Biochemist: The target is a 2'-5' RNA ligase superfamily protein from Pseudonocardiaceae, and the binder is a 66-residue minibinder.
Target sequence: MADALVCHFDDETESRLRELRKRLGEAGIDVPGERPGVTMARAGSIPAAARTALRGELELLSIPDLWLHTLGTLPGDERMLLLGAVVDTELLAVHSAVHDALAGKVKNPSAYYFPGAWIPYCALARGLDADQLARAFTALLPPEPVRAAVREISVVDTRTGDSEPLLAI
Starting binder sequence: MSEEEKKRDKEYQFLAEVVKKAFERGDDSHLPFYIKMLKQAIENGYLSEETTKEARELIKKWEELQ

The two are predicted to dock like this:
């Protein structure tokens, strides 16, 4: 099982992100049905003790708005279209606190989400071939940044879509 | 190794490069965290033999600096 710790947004932001996905669909791109979000951590398992530690930590934090700014993709075999979030000191502090709370409490953590190595993004489409990725980029030009208020932070089972909220704002 | 184990090993190869860069820059802001994660990955058997060897060298280097 793969668990992800995901920031989800207010209704207005979700609606805007789903509108972007709709435009991709009109361009012939298969788009995901899951809630749009930004993942702060992934692991094979985020068990109950880790979730309890996260709840305690998240209650103490001020969670900044995200600025989903830059249309992009990632290197390697995972071909996705994404909006990259602007990185600032407040976002990095929250991310570091999350990983301090998770350290030693999760199974098989993903190193791509570790402090100092994290690229925050919201995926718009995944599993694209090269031609589809080019079409997806073209469909969203010019890119429109999205200011995203975080409403909820949840652990999501990425295989089933089941979700447990840890913080509601 | 399973496909999941191969993907995890690749992620820790990436982490090893991050650690090397941190050493080169003299930036230890996350080094204690990275070293902890490398140790845990070795203990839990997440890593290939080659990646384990590299992780042990980086851990040793950190411990010698302490």
């Amino acid at each position: 099982m793969a668990d992800a710790l995901v920031c989800h947004f207010d209704d207005e932001t979700e609606s805007r992100l789903r509108e972007l996905r709709k435009r991709l669909g009109e361009a012939g791109i298969d788009v995901p049905g899951e809630r749009p979000g930004v993942t702060m951590a992934r692991a094979g398992s985020i068990p109950a003790a880790a979730r309890t530690a996260l709840r305690g930590e998240l209650e103490l934090l001020s969670i900044p708005d995200l600025w989903l700014h830059t249309l992009g993709t990632l290197p390697g075999d995972e071909r996705m279209l994404l909006l990259g979030a602007v990185v600032d000191t407040e976002l990095l502090a929250v991310h570091s606190a999350v990983h301090d709370a998770l350290a030693g409490k999760v199974k098989n953590p993903s190193a791509y989400y570790f402090p100092g190595a994290w690229i925050p993004y919201c995926a718009l489409a995944r599993g694209l071939d090269a031609d589809q990725l080019a079409r997806a980029f073209t469909a969203l030009l010019p890119p429109e940044p999205v200011r995203a208020a975080v409403r909820e932070i949840s652990v999501v089972d990425t295989r089933t879509g089941d979700s447990e909220p840890l913080l509601a704002i | 190794m399973s496909e999941e184990e191969k993907k995890r090993d690749k992620e820790y190869q990436f982490l090893a490069e991050v650690v090397k860069k941190a050493f080169e820059r003299g930036d230890d802001s996350h080094l204690p965290f990275y070293i902890k994660m490398l140790k845990q990955a070795i203990e839990n058997g997440y890593l290939s033999e080659e990646t384990t060897k590299e992780a042990r060298e980086l851990i040793k280097k950190w411990e010698e600096l302490q």
Where does the starting design sit?

Structural biologist: Two binder helices and a loop cover a patch of the target running from His99 to Ala117, plus Met1. In helix 1, the binder's Arg8, Glu11, Tyr12, Phe14 and Leu15 face target residues 108 to 117. In helix 2, the binder's His30, Phe33, Tyr34 and Met37 face the target's His99, Ala103, Phe114 and Pro115. The binder's loop residue Tyr46 meets the target's Asn108. All of this is computed, not measured: a structure prediction model supplies the poses, and its interface score is the basis for every judgement about a sequence change.

Biochemist: Each step puts substitutions on the working design, which changes only if the prediction improves. The first step pairs E4G with E11R, both in helix 1. What happens?

Structural biologist: The pair is predicted to weaken binding severely, so the working design stays as it is. Glu11's side chain hydrogen-bonds to the target's Ser110 and to the backbone of Ala111, and it also packs against Ser110 and Tyr112. Glu4 only grazes Asn108. With both changed, the model no longer settles on a binding pose. Reversing the charge at position 11 probably hurts, though E4G could contribute.

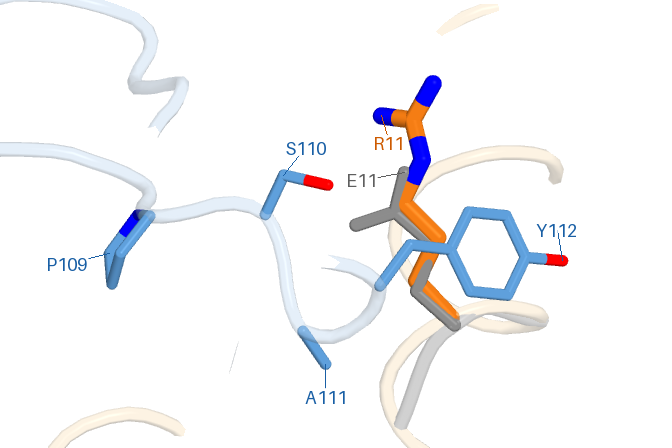
Close-up of E11R laid onto the earlier design's pose: old side chain gray, new one orange, target residues Pro109, Ser110, Ala111 and Tyr112 blue. In every panel, a dashed line is a polar contact in that particular model; a bond that most other predictions lack is treated as absent in the text.

Biochemist: What about E11Y, together with Q40A in helix 2?

Structural biologist: It ranks far lower, and neither substitution is kept. Gln40 has only a light touch on the target's Gly104, whereas Glu11 holds the contacts with Ser110, Ala111 and Tyr112 just described. Again no dependable pose emerges. Tyrosine is polar at its tip but lacks glutamate's negative charge, which may be what this spot needs.

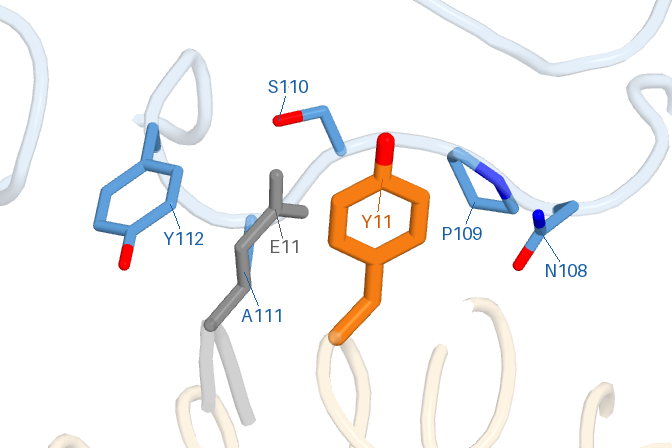
Close-up of E11Y with the target's Asn108, Pro109, Ser110, Ala111 and Tyr112.

Biochemist: Now two helix 2 substitutions, M37Q and Q40R.

Structural biologist: This version underperforms in silico, so the working design is unchanged. Met37 packs against the target's Ala103 and Phe114; Gln37 keeps only Phe114. Arg40 touches Gly104 as lightly as Gln40 did, and the binder's Arg8 loses its hydrogen bond to the Asn108 side chain. A polar glutamine is likely a poorer match than methionine for a nonpolar surface.

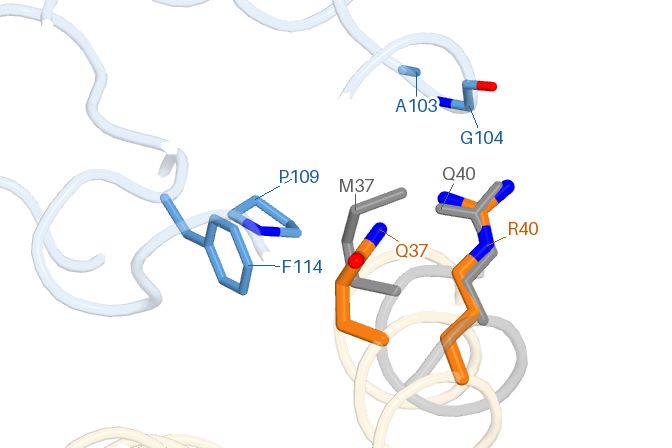
Close-up of M37Q and Q40R with the target's Ala103, Gly104, Pro109 and Phe114.

Biochemist: The next step combines E11G in helix 1 with F33Y in helix 2.

Structural biologist: Predicted binding drops sharply, and both are discarded. Phe33 sits against the target's His99, Phe114 and Pro115, while Glu11 supplies its hydrogen bonds on the other helix. The model finds no reliable pose for the pair. Glycine has no side chain to replace Glu11's bonds, which is a plausible cause, but the effect of F33Y cannot be separated out.

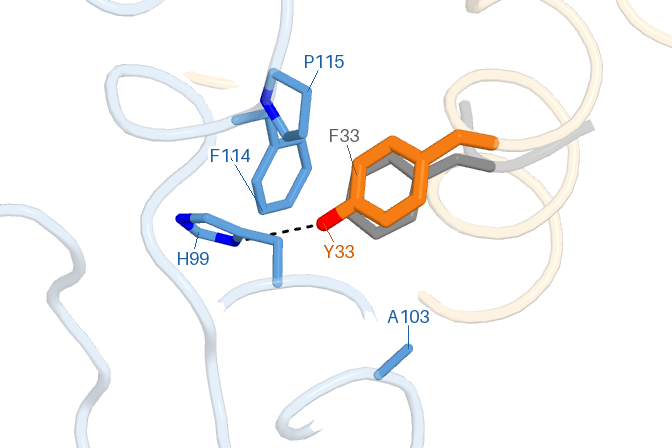
Close-up of F33Y with the target's His99, Ala103, Phe114 and Pro115.

Biochemist: Consider H30W and Q40Y, both in helix 2.

Structural biologist: They come out level with the working design in the prediction, so they are not adopted. His30 packs on the target's Pro115; Trp30 does too and adds Ser96. Tyr40 gains a hydrogen bond to the backbone of Val106 and packs on Pro109. The extra contacts fit two larger aromatic side chains, yet they bring no predicted gain, and the contacts don't say why.

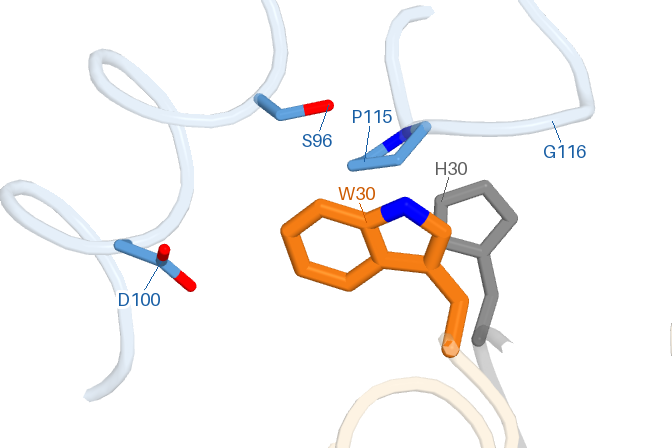
Close-up of H30W with the target's Ser96, Asp100, Pro115 and Gly116.

Biochemist: Then R8H in helix 1 with F33V in helix 2.

Structural biologist: The pair falls far behind in the prediction, and the working design stands. Arg8 hydrogen-bonds to both the side chain and backbone of the target's Asn108 and packs along Asn108, Pro109 and Ser110. Phe33 covers His99, Phe114 and Pro115. No trustworthy pose survives the double change. Valine is smaller than phenylalanine and has no ring, so it probably covers that surface less well, though R8H may share the blame.

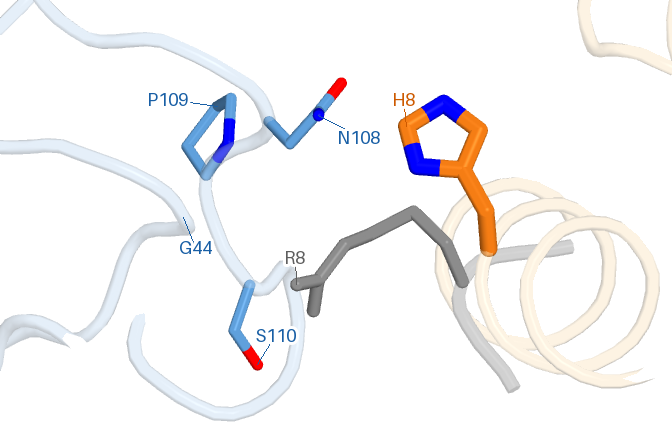
Close-up of R8H with the target's Gly44, Asn108, Pro109 and Ser110.

Biochemist: How do E5N in helix 1 and P32A in helix 2 fare?

Structural biologist: Together they are predicted to strengthen binding, and both are carried into the working design. Neither Glu5 nor Pro32 has a steady contact with the target beforehand. Afterwards Asn5 just brushes Asn108, and Ala32 still touches nothing. The contacts don't account for the gain, nor do they show which substitution matters.

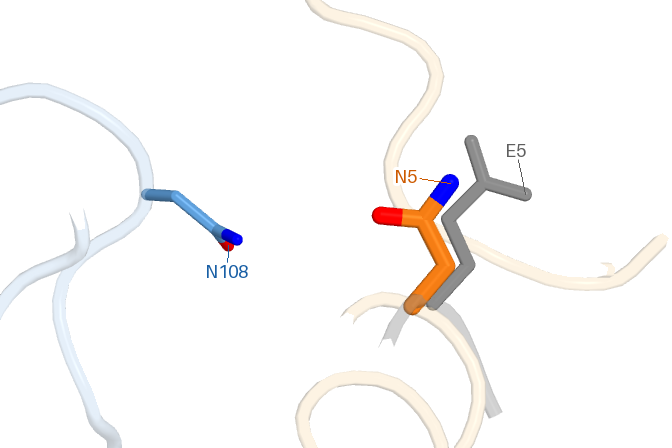
Close-up of E5N with the target's Asn108.

Biochemist: On that updated design, the step is R8I with S29K, one in each helix.

Structural biologist: The prediction barely moves, so neither is kept. Ile8 has no steady contact, giving up Arg8's hydrogen bonds to Asn108 and its packing on Asn108 and Ser110. Lys29 lightly touches the target's Ser96, where Ser29 reached nothing. Elsewhere, the binder's Val18 gains packing on Ala117, while Tyr12 loses Phe114. Arg8's hydrogen bonds may therefore be worth less than they look, unless something else offsets their loss.

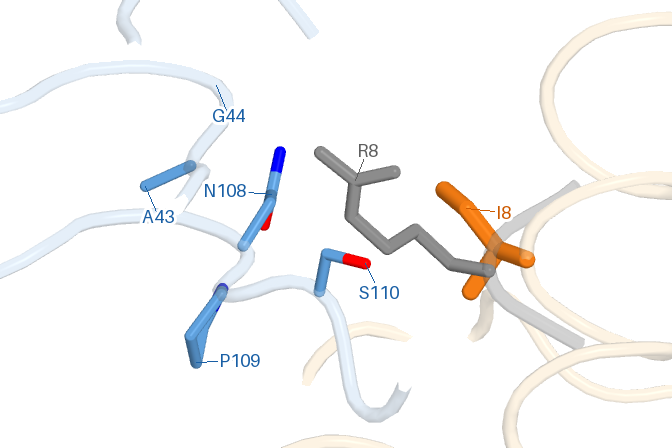
Close-up of R8I with the target's Ala43, Gly44, Asn108, Pro109 and Ser110.

Biochemist: S29K returns, now with F14H in helix 1.

Structural biologist: This combination ranks far lower, leaving the working design alone. Phe14 packs on the target's Tyr112 and Ala117; His14 keeps Tyr112 but loses Ala117. Lys29 makes no steady contact, and Arg8 loses its packing on Ser110. These are modest changes, too small to explain so large a fall.

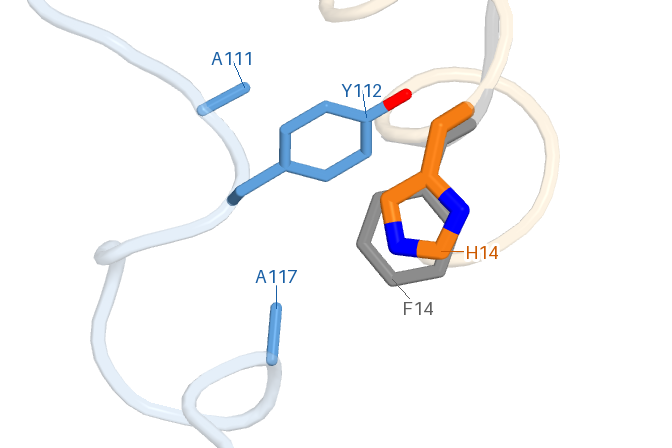
Close-up of F14H with the target's Ala111, Tyr112 and Ala117.

Biochemist: Next, K7I in helix 1 and H30T in helix 2.

Structural biologist: Predicted binding is much weaker, and both are dropped. Residue 7 has no steady target contact as lysine or as isoleucine. Thr30 only skims Pro115, where His30 packs. Meanwhile the binder's Phe33, Tyr34 and Met37 gain packing on His99, Pro115 and Ala103 respectively. Contacts alone would not forecast this result, so its cause stays open.

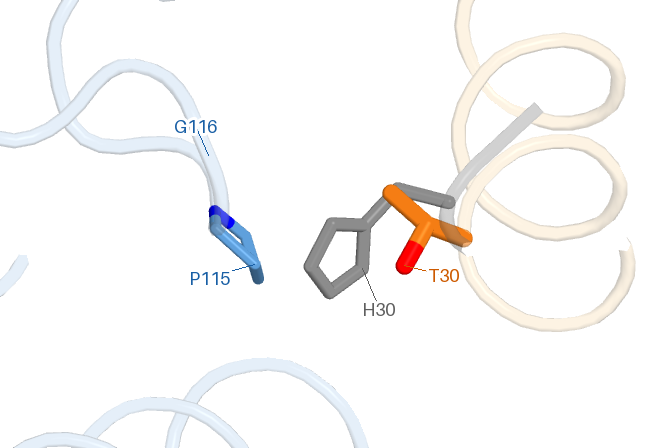
Close-up of H30T with the target's Pro115 and Gly116.

Biochemist: H30T again, this time alongside Y12F in helix 1.

Structural biologist: It comes out far behind, and the working design holds. Tyr12's side chain hydrogen-bonds to the backbone of the target's Pro109, and its ring packs on Ala111 and Phe114. The model loses its grip on a pose with both substitutions in place. Phenylalanine keeps the ring but lacks the hydroxyl, so losing that hydrogen bond is a likely factor, with H30T a possible second.

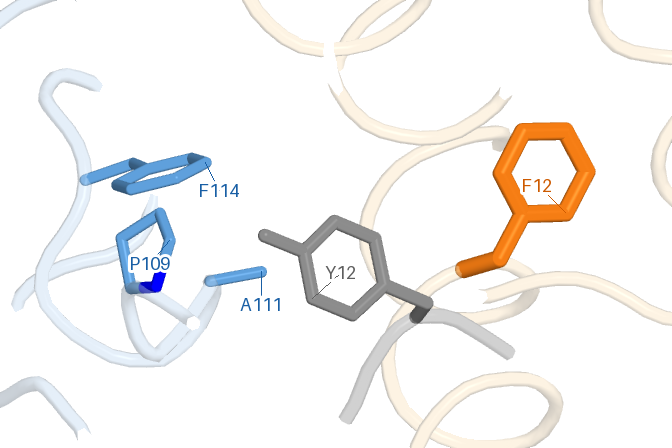
Close-up of Y12F with the target's Pro109, Ala111 and Phe114.

Biochemist: And S29K with H30T, neighbours in helix 2?

Structural biologist: The pair is predicted to weaken binding, plainly but less drastically, and is not kept. Lys29 finds no steady partner, and Thr30 loses the packing His30 had on the target's Pro115. Threonine's smaller size probably explains that lost contact; whether the contact explains the ranking is less certain.

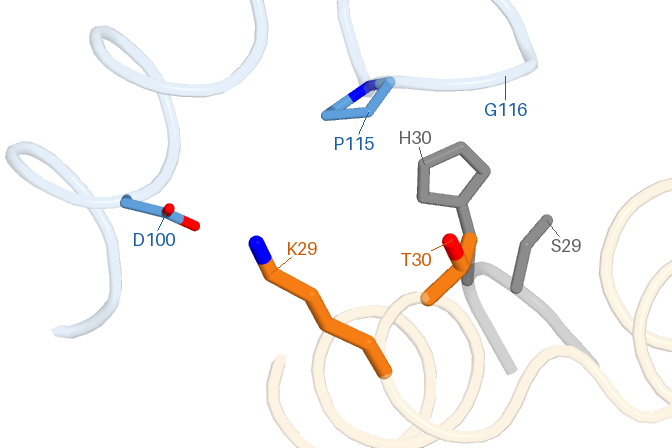
Close-up of H30T and S29K with the target's Asp100, Pro115 and Gly116.

Biochemist: Now R8L in helix 1 and Y34N in helix 2.

Structural biologist: The double substitution outperforms the working design in silico, so both are carried forward. Leu8 gives up Arg8's hydrogen bonds and its packing on Ser110 but still packs on the target's Asn108. Asn34 preserves Tyr34's hydrogen bond to the backbone of Pro115, presumably because it too has a polar side chain. The binder's Glu11 also gains packing on Ala111, and Phe33 on His99. The gain belongs to the pair, not to either one alone.

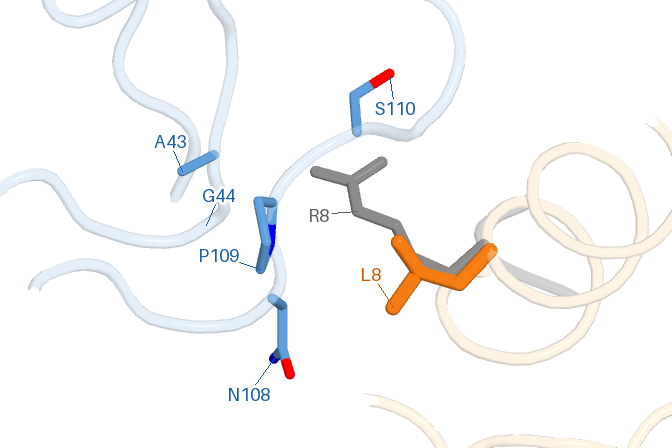
Close-up of R8L with the target's Ala43, Gly44, Asn108, Pro109 and Ser110.

Biochemist: The following step makes helix 1 more acidic, with K10D and Y12E.

Structural biologist: Binding is predicted to suffer badly, and neither is retained. Lys10 only grazes the target's Asp77 and Tyr112, while Tyr12 contributes its hydrogen bond to Pro109 and its packing on Ala111 and Phe114. The modelled pose is lost. Glutamate has no aromatic ring to offer those two residues, a probable reason, though K10D is not ruled out.

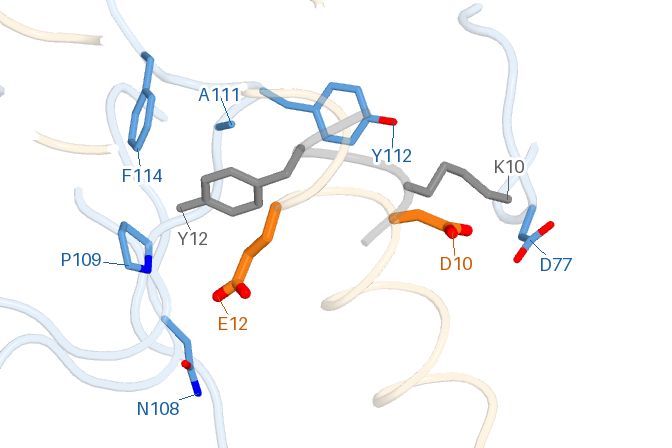
Close-up of Y12E and K10D with the target's Asp77, Asn108, Pro109, Ala111, Tyr112 and Phe114.

Biochemist: E4H in helix 1 with F33E in helix 2?

Structural biologist: That ranks far below the working design, which remains in place. Glu4 barely reaches the target's Asn108, but Phe33 lies against His99, Phe114 and Pro115. No convincing pose is left. A charged glutamate is probably ill suited to the largely nonpolar surface that Phe33 covers, although E4H changes at the same time.

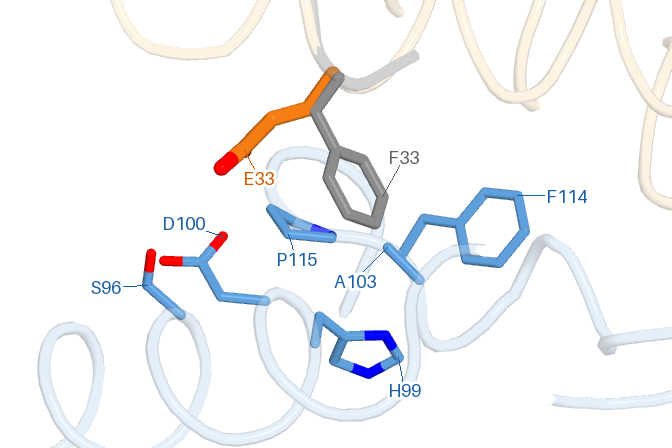
Close-up of F33E with the target's Ser96, His99, Asp100, Ala103, Phe114 and Pro115.

Biochemist: F14H and H30T have each appeared before with other partners. What happens when they are combined?

Structural biologist: Together they come out ahead in the prediction, and both join the working design. His14 keeps the target's Tyr112 and loses Ala117, while Thr30 only lightly touches Pro115 and Gly116. The binder's Phe33 gains packing on Ala103. Since each substitution sat in weaker combinations earlier, on a different version of the binder, context seems to matter; the contacts don't show how.

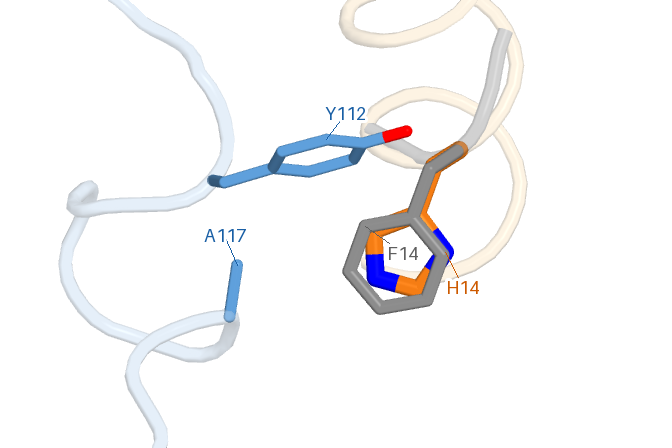
Close-up of F14H with the target's Tyr112 and Ala117.

Biochemist: K7I comes back, with Y46Q in the loop.

Structural biologist: The pair is predicted to weaken binding greatly, so the working design is not altered. Tyr46 packs on the target's Asn108; Gln46 hydrogen-bonds to it instead, and Glu4 gains packing there. But the binder's Tyr12 loses its hydrogen bond to the Pro109 backbone, and Phe33 loses Ala103. Those losses may outweigh the local gain, though which substitution causes them is unclear.

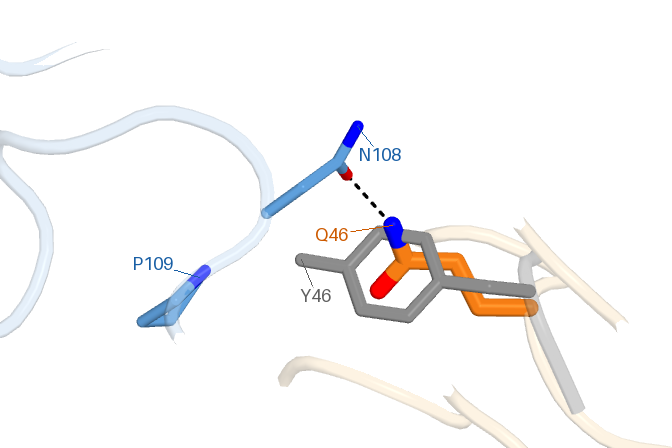
Close-up of Y46Q with the target's Asn108 and Pro109.

Biochemist: Which design ends up best?

Structural biologist: The one carrying E5N, R8L, F14H, H30T, P32A and Y34N, which is predicted to bind far more strongly than the start.
Final binder sequence: MSEENKKLDKEYQHLAEVVKKAFERGDDSTLAFNIKMLKQAIENGYLSEETTKEARELIKKWEELQ

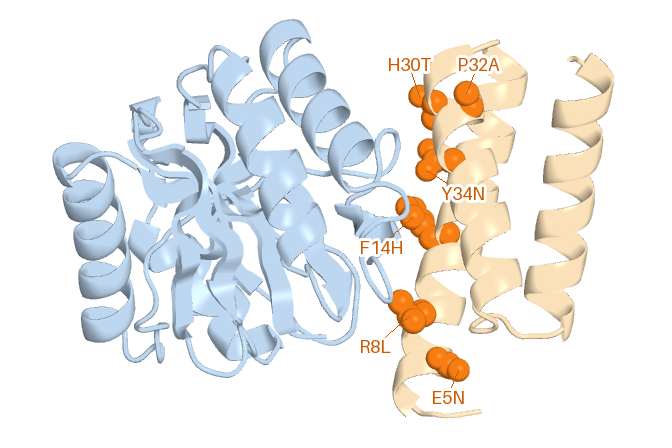
The whole final complex, target pale blue and binder pale orange, with the side chains that differ from the start as orange spheres.

Biochemist: So what does this target want from a binder?

Structural biologist: The predictions favor an acidic residue at position 11, reaching the target's Ser110 and Ala111: arginine, tyrosine and glycine all fare badly there, each with a partner change. They favor tyrosine at 12, for its hydrogen bond to Pro109 and its ring against Ala111 and Phe114; phenylalanine and glutamate both sit in failing pairs. Phenylalanine suits 33, against His99, Phe114 and Pro115, where tyrosine, valine and glutamate each appear in steep losses. Methionine at 37 looks better than glutamine beside Ala103 and Phe114, on the strength of one paired test.

Position 8 doesn't seem to need arginine's hydrogen bonds, and leucine belongs to a winning pair. At 34, a small polar asparagine can keep the bond to Pro115. Histidine at 14 and threonine at 30 are favored together in the final context, not as general rules. Best avoided are charge at 33, loss of the acid at 11 and, more tentatively, isoleucine at 7, which touches nothing yet appears in two large losses.